Q: What are the target and the starting design, and how do they fit together?

The target, a winged helix-turn-helix domain-containing protein from Nitrososphaerota: MKDAEINSKLIQIIKENNSNPKGISKTELARVFIERWGSSKNMIWDYIIDLIDTGKVEFRKVTKSQYTLFYVP

The starting antibody Fv: VH: QVQLQESGAEVMKPGASVKISCKATGYDDDDDNVEWMKQRPGGGLEYIGEINTFLRAKYYNEKFKGKATFTADTSSNTAYMQLSSLTSEDSAVYYCARYDEDGRYWGQGTTLTVSS VL: DIELTQSPATLSVTPGDSVSLSCRASQSSNNELHWYQQKSHEPPRLLIKYATELDSGIPSRFSGSGSGTDFTLSINSVETEDFGMYFCGQEDIYQITFGGGTKLEIK

This is the structural model for those sequences.
Amino acid sequence: MKDAEINSKLIQIIKENNSNPKGISKTELARVFIERWGSSKNMIWDYIIDLIDTGKVEFRKVTKSQYTLFYVP
Amino acid sequence: QVQLQESGAEVMKPGASVKISCKATGYDDDDDNVEWMKQRPGGGLEYIGEINTFLRAKYYNEKFKGKATFTADTSSNTAYMQLSSLTSEDSAVYYCARYDEDGRYWGQGTTLTVSS
Amino acid sequence: DIELTQSPATLSVTPGDSVSLSCRASQSSNNELHWYQQKSHEPPRLLIKYATELDSGIPSRFSGSGSGTDFTLSINSVETEDFGMYFCGQEDIYQITFGGGTKLEIK
Repeated sequence: MKDAEINSKLIQIIKENNSNPKGISKTELARVFIERWGSSKNMIWDYIIDLIDTGKVEFRKVTKSQYTLFYVP
Repeated sequence: QVQLQESGAEVMKPGASVKISCKATGYDDDDDNVEWMKQRPGGGLEYIGEINTFLRAKYYNEKFKGKATFTADTSSNTAYMQLSSLTSEDSAVYYCARYDEDGRYWGQGTTLTVSS
Repeated sequence: DIELTQSPATLSVTPGDSVSLSCRASQSSNNELHWYQQKSHEPPRLLIKYATELDSGIPSRFSGSGSGTDFTLSINSVETEDFGMYFCGQEDIYQITFGGGTKLEIK
């Protein structure tokens, strides 16, 4: 699976959860991705970090101790 | 179950700096946040701030900006807090804490004494 | 900024007495108000979460009440192991604010 395809699929899952005030955790994102398309959890961490660095996805503090992911339109 | 081990007690002179460590054992991939608290003798707890060790994102209570600096070493699952320009007002017990689904876990506390 | 005012500062009682400890918040917390017990040389222990929910393993003689800005921790028939400090703590997404504490001591 190519980088652009992985990025698109990760963004798809994050978008599906954007209306939830708590977004989606990085662990739940990985679980859903692996369930749908396979892969390893460690590979997914690197793609999540890259998406955040580009500004397409935001790692947002949603409770005192919890950060989750949101898509940035 | 997560357990937090803090570094040992410190006795420091005014003007020095100190680095307190907080090592976690036990594992939760979403448990990235390490919080730091100050408790002066006979007093209540003050929130210093926190670090998210996944992104190294940091939040400092305004009272502690310039006083506290957070770092982390992900490979050893250890968070650090450095306190600079120590004064007697910094003498306190310092706690680290982490959350998981079962609640907040506290370190045992690090006693800092700053004596002239 | 959020401030928590605890009263009384010290409460001297005999084992078997029933007591109430007060915590007043300067701003509403949406019941993100928690109660902690702290004994000498130990980190805080969670007693009551979300103002009224007894944490797992906490004896039923402890109870929490209140909402908005006024909160109460009640201890029905104080036992000798209950002496120590009691704090309320209010969370928001950025930080935790703690009250100054109430010392529960033997008369």

A: Every structure and binding effect here is a computed estimate that only experiments could confirm. HC and LC denote the antibody's heavy and light chains, each numbered sequentially.

In CDR-H1, HC D29, D30 and D32 engage target S25, K26, T27 and K41. In CDR-H2, HC F54 and L55 lie against a hydrophobic patch formed by target W45, I49, I52 and F59. HC E35 forms a salt bridge with target K64, and HC E50 with both K61 and K64, while CDR-H3 and CDR-L3 gather around target residues 61 to 65.

Q: LC I93 rests against target V62, and its backbone hydrogen-bonds to target K61. What does I93Q do?

A: The variant is predicted to bind worse, with no reliable pose. Glutamine keeps the backbone groups, so the likely cost is replacing a branched hydrophobic side chain with a flexible polar one beside valine. The starting sequence remains the working design.

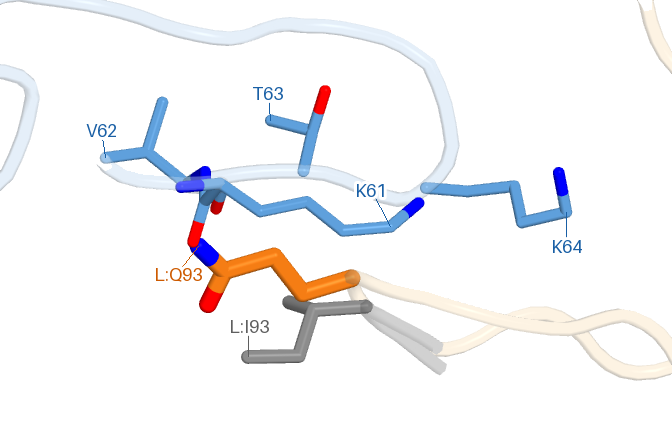
LC I93Q on the earlier pose near target K61 to K64, with the old side chain gray, the new one orange and target residues blue. In every panel, a dashed line is a polar contact in that particular model; the discussion ignores those that don't recur across predictions.

Q: HC F54 touches target K26, W45, I49 and F59. How about F54L?

A: Predicted binding is about the same, so the mutation is not kept. Leucine only grazes target W45 and I49, and the pose shifts. HC D29 and D30 lose their salt bridges, while HC R56 gains one with target D53 and meets I52. The new contacts may offset the lost ones.

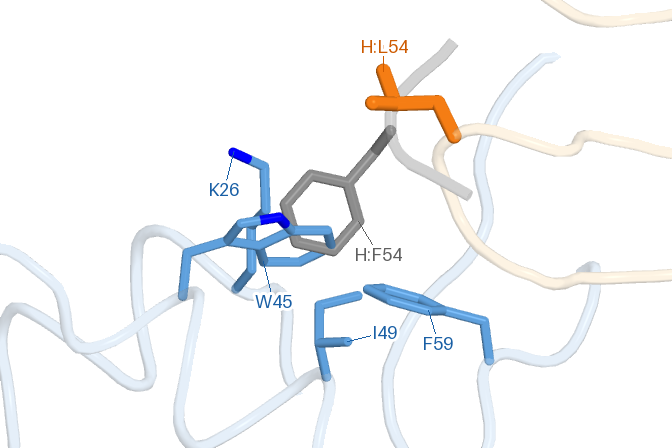
HC F54L with target K26, W45, I49 and F59.

Q: HC Y99 lies against target K64 and S65, and LC E91 against K64. What comes of HC Y99F with LC E91D?

A: This pair is predicted to bind better and becomes the working design. HC F99 keeps the contact with target S65, and LC D91 still meets K64. The contacts don't explain the gain, and neither mutation can be credited alone.

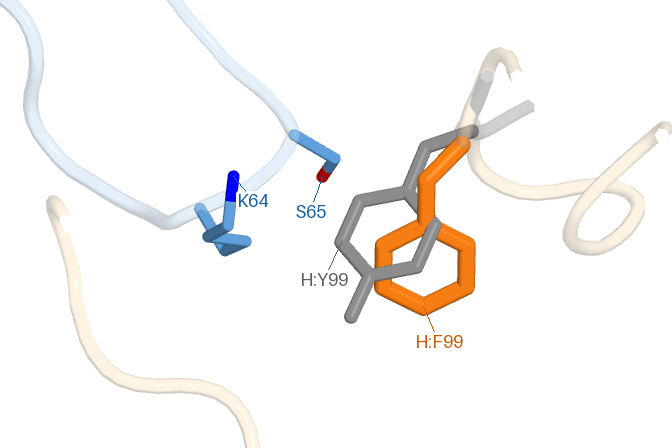
HC Y99F with target K64 and S65.

Q: HC A57 grazes target Y67, and LC I93 now touches target K61, V62 and T63. What about HC A57N with LC I93V?

A: The prediction is worse binding, and the pair is dropped. No pose is dependable. Valine may cover less of the target than isoleucine, or asparagine may fit poorly by target Y67.

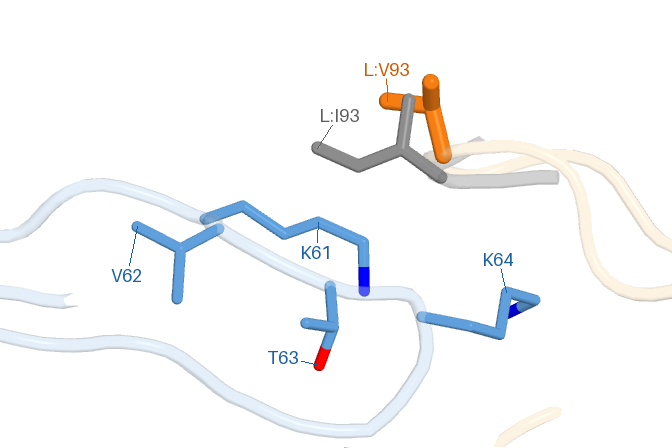
LC I93V on the earlier pose, near target K61 to K64.

Q: HC D30 hydrogen-bonds to target T27, and HC N33 leans on target Y67. What happens with D30N and N33A?

A: That variant is predicted to bind far worse, lacks a trustworthy pose and is discarded. It removes a negative charge near target K26 and trims a side chain by Y67, and either could matter.

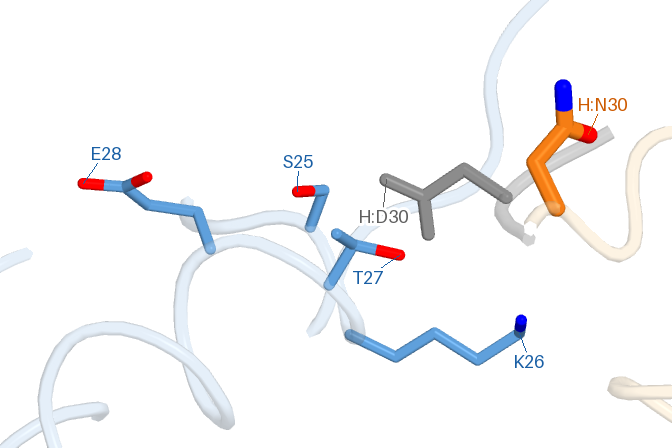
HC D30N on the earlier pose, near target S25 to E28.

Q: HC N52 also sits against target Y67. Suppose HC N52F is combined with HC D30T, at the T27 contact?

A: Much worse binding is predicted, so neither is kept. The complex has no well-defined pose. Threonine lacks aspartate's charge and phenylalanine may crowd target Y67, but their effects can't be separated.

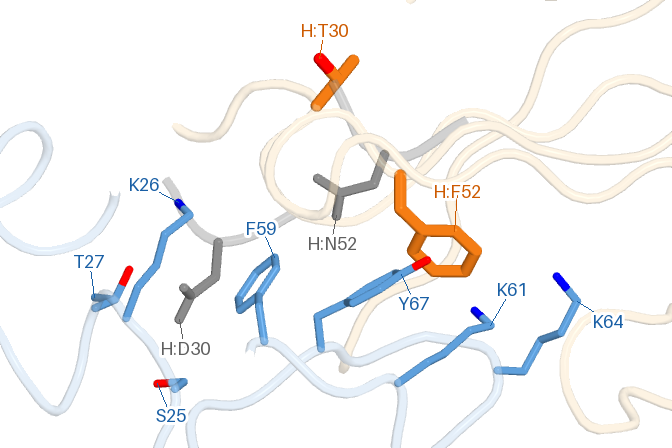
HC D30T and N52F on the earlier pose, with target K26, T27, F59 and Y67.

Q: HC D32 forms a salt bridge with target K26, and LC D92 just reaches target K64. How do HC D32E and LC D92S fare?

A: They are predicted to bind far worse and are set aside. Without a reliable pose the cause is uncertain. Glutamate's extra carbon may misplace the charge, while serine removes an acid near a lysine.

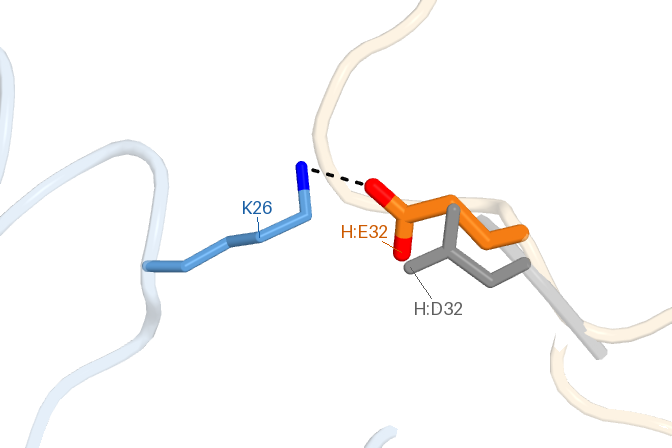
HC D32E with target K26.

Q: HC F54 now touches target I48 as well as K26, W45, I49 and F59, and HC D100 brushes target S65. What about F54M with D100Q?

A: Predicted binding is much worse, leaving the working design as it is. No convincing pose emerges. Flexible methionine may fill the patch less well than a flat ring, though D100Q could also contribute.

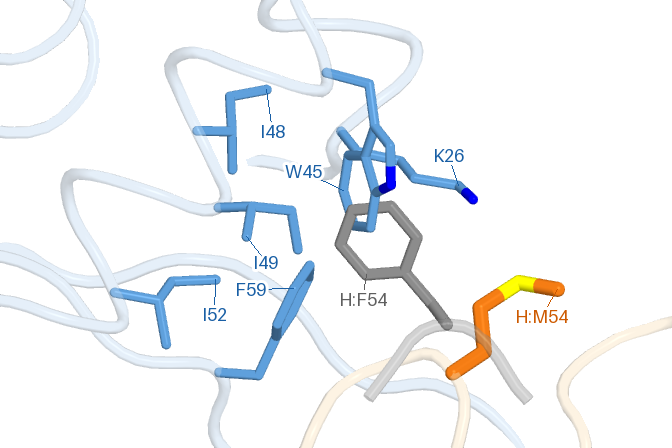
HC F54M with target K26, W45, I48, I49, I52 and F59.

Q: And HC N52W alone, at the contact with target Y67?

A: It is predicted to bind far worse and is not retained. The pose is unresolved, but this single mutation points clearly to position 52. There is probably too little room for a large ring, which would also fit the variant containing N52F.

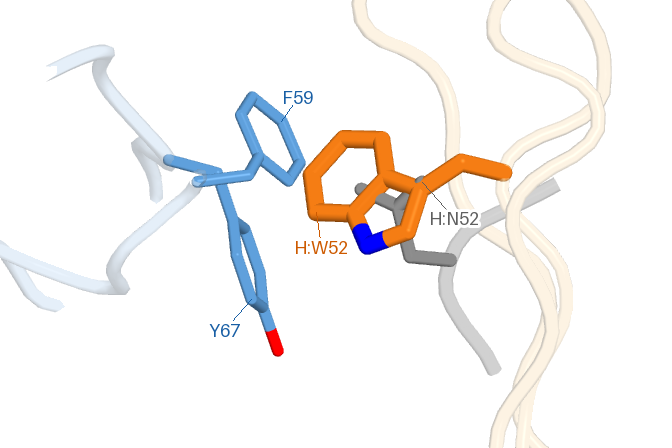
HC N52W with target F59 and Y67.

Q: What if HC D30T, at target T27, accompanies HC F54Y on the hydrophobic patch?

A: This combination is dropped, as it is predicted to bind far worse. It gives no credible pose. Tyrosine could bury a hydroxyl among nonpolar groups, but D30T appears in another poor variant, so tyrosine need not be the cause.

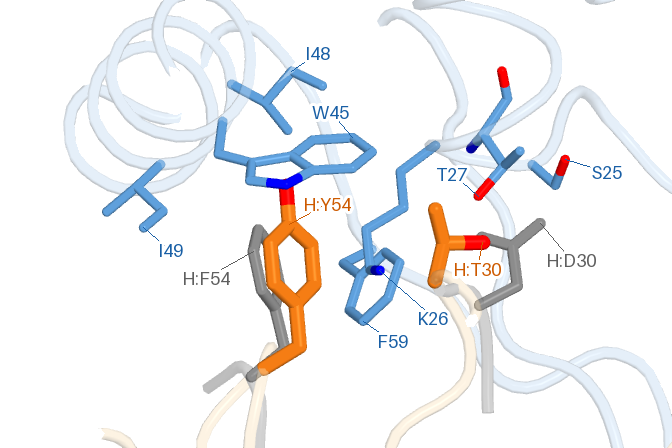
HC F54Y and D30T on the earlier pose, with target K26, T27, W45, I49 and F59.

Q: LC Q95 makes only slight contact with target K64. What does Q95F do?

A: Binding is predicted to be essentially unchanged, and glutamine stays. Phenylalanine also only skims target K64, so the ring apparently finds little to pack against.

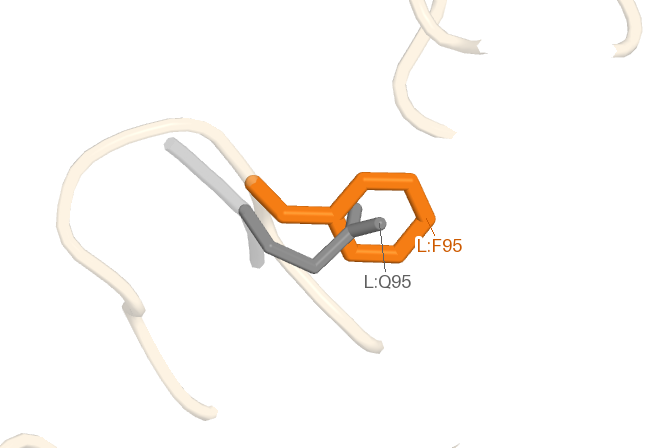
LC Q95F, with no target residue close enough to be drawn.

Q: How about HC N52Y, beside target Y67, with LC I93S, beside target K61 to T63?

A: The pair is predicted to bind much worse and is not adopted. Its pose is uncertain. Another large ring at HC 52 may crowd the interface, and serine at LC 93 gives up hydrophobic surface.

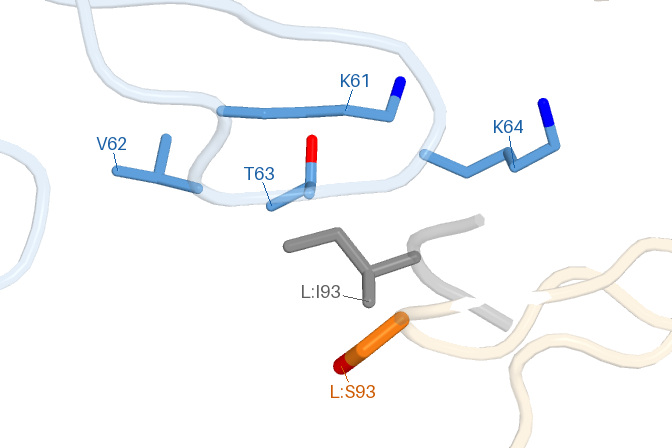
LC I93S on the earlier pose, near target K61 to K64.

Q: HC L55 rests on target I52 and F59. What is the effect of L55Y?

A: The variant is predicted to bind far better and becomes the working design. Tyrosine keeps both contacts, reaches target I49 and hydrogen-bonds to target D53. HC A57 also settles against target Y67, while HC F99 eases away from S65. Tyrosine likely suits the edge of the patch, where its ring covers nonpolar surface and its hydroxyl finds an acidic partner.

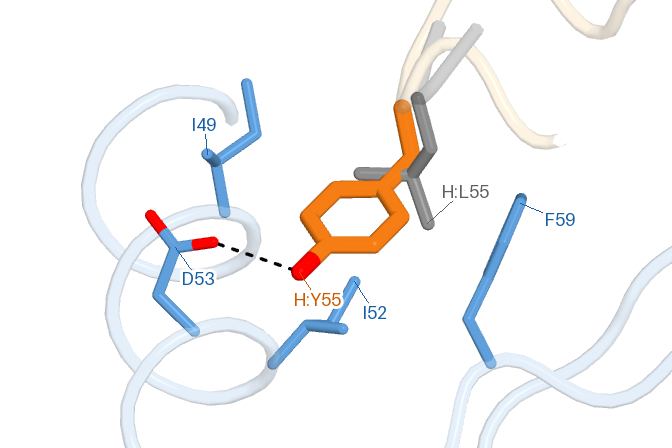
HC L55Y with target I49, I52, D53 and F59.

Q: HC E50 bridges target K61 and K64, and LC I93 lies along K61 to T63. What follows from HC E50W with LC I93Q?

A: Far worse binding is predicted, and both are discarded. No pose can be trusted. Tryptophan cannot form the two salt bridges, a plausible cost, but I93Q is unfavorable by itself and may share the blame.

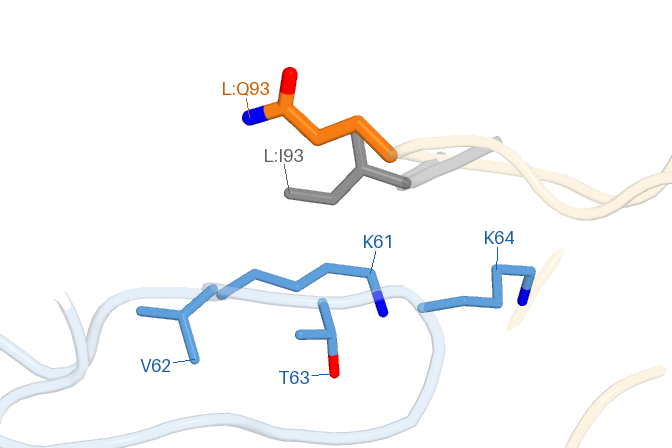
LC I93Q on the earlier pose, near target K61 to K64.

Q: LC E32, in CDR-L1, has no lasting contact with the target. What about E32D?

A: Predicted binding hardly moves, so the working design stands. Aspartate makes no steady contact either, although HC F99 regains target S65. Shortening an acid away from the interface seems to matter little.

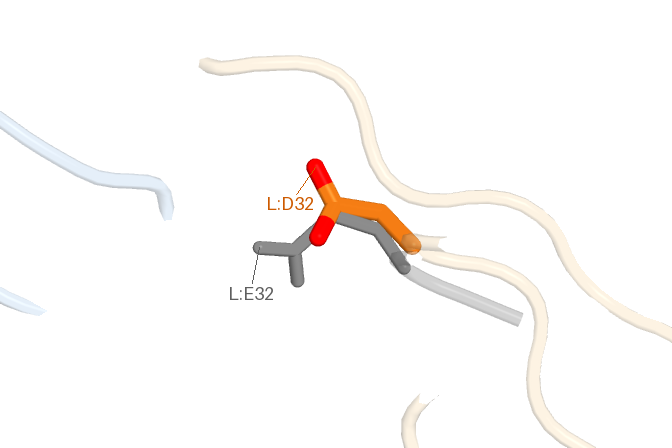
LC E32D, with no target residue close enough to be drawn.

Q: HC N33 touches target Y67 and now hydrogen-bonds to the backbone of target S65, while LC Y94 lies on target K61. What do HC N33G and LC Y94T do?

A: Together they are predicted to bind far worse and are not kept. Threonine still meets target K61, but glycine has no steady contact. The pose shifts, and despite new contacts with target Y67 and I49, HC D29 and D30 lose their bonds to K26, K41 and T27. HC N33 may help hold CDR-H1 in place, though Y94T could contribute too.

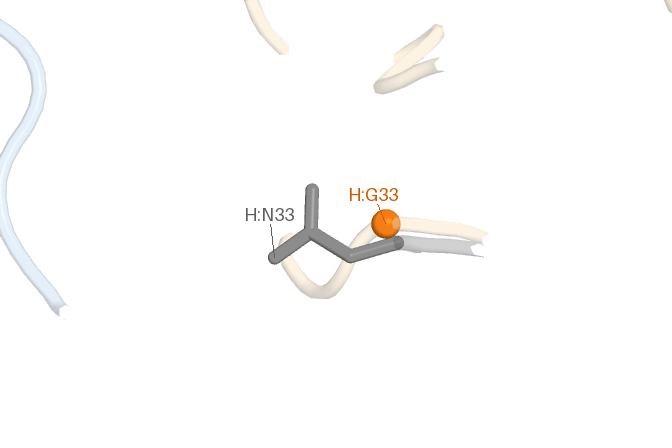
HC N33G, with the old binder laid onto the new pose and no target residue close enough to be drawn.

Q: HC F54 covers the hydrophobic patch, and HC F99 lightly touches target K64 and S65. How does F54L do alongside F99Q?

A: This variant is predicted to bind much worse and is set aside. Leucine only brushes target W45, and glutamine K64. The pose shifts, again breaking the bonds from HC D29 and D30. F54L alone is about neutral in the starting design, so the drop may reflect F99Q, or leucine fitting less well with the mutations now present.

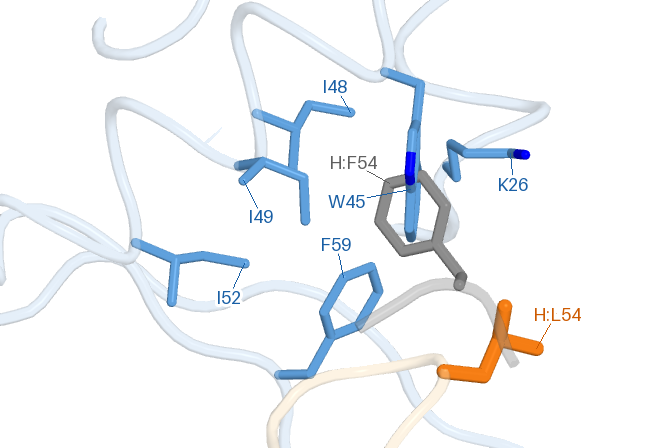
HC F54L with target K26, W45, I48, I49, I52 and F59.

Q: What about HC F54W on that same patch, with HC D100N at the light contact with target S65?

A: The pair is predicted to bind better and becomes the working design. Tryptophan keeps all of phenylalanine's partners and adds target I52. Asparagine still only grazes target S65, while HC F99 sits more closely against K64 and S65. Broader coverage by the larger ring is a plausible reason, but neither mutation is isolated.

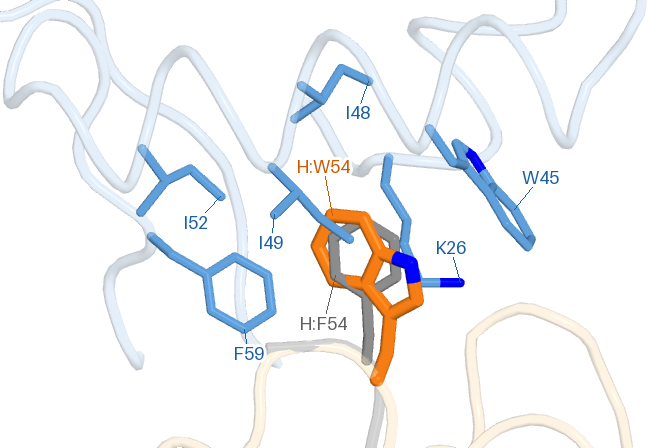
HC F54W with target K26, W45, I48, I49, I52 and F59.

Q: Which design is best overall?

A: That last working design, carrying HC F54W, L55Y, Y99F and D100N with LC E91D. It is predicted to bind far better than the start, and its modelled interface is confident.

Its sequence: VH: QVQLQESGAEVMKPGASVKISCKATGYDDDDDNVEWMKQRPGGGLEYIGEINTWYRAKYYNEKFKGKATFTADTSSNTAYMQLSSLTSEDSAVYYCARFNEDGRYWGQGTTLTVSS VL: DIELTQSPATLSVTPGDSVSLSCRASQSSNNELHWYQQKSHEPPRLLIKYATELDSGIPSRFSGSGSGTDFTLSINSVETEDFGMYFCGQDDIYQITFGGGTKLEIK

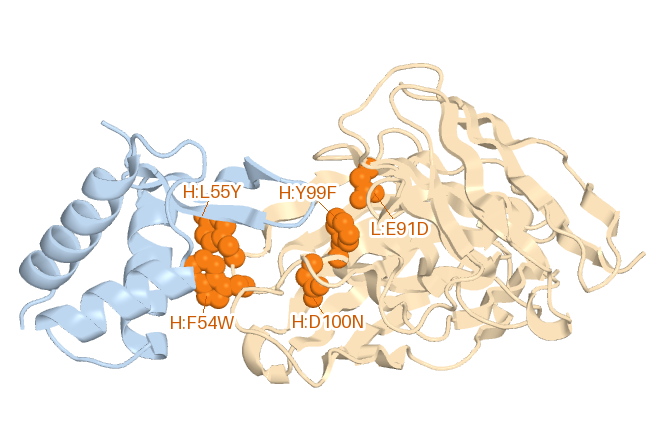
The whole final complex, with the target pale blue, the binder pale orange and side chains that differ from the start as orange spheres.

Q: What does this target want from a binder?

A: The predictions favor large aromatics on the patch around target W45, I48, I49, I52 and F59, with tryptophan at HC 54 and tyrosine at HC 55, whose hydroxyl reaches target D53. L55Y is the clearest single gain.

They also favor keeping acids opposite the lysines: HC D29 and D32 at target K41 and K26, and HC E35 and E50 at target K64 and K61, with HC D30 bonding to T27. Much of that evidence comes from modelled contacts and paired mutations. Compact asparagines at HC 33 and 52 suit target Y67, isoleucine at LC 93 suits V62, and HC F99 with LC D91 suits the area around K64.

The changes to avoid are large rings at HC 52, a polar side chain at LC 93 and, less certainly, removing the contacting acids or shrinking HC 33. The mutations at LC 32 and 95, which have little or no target contact, make little predicted difference.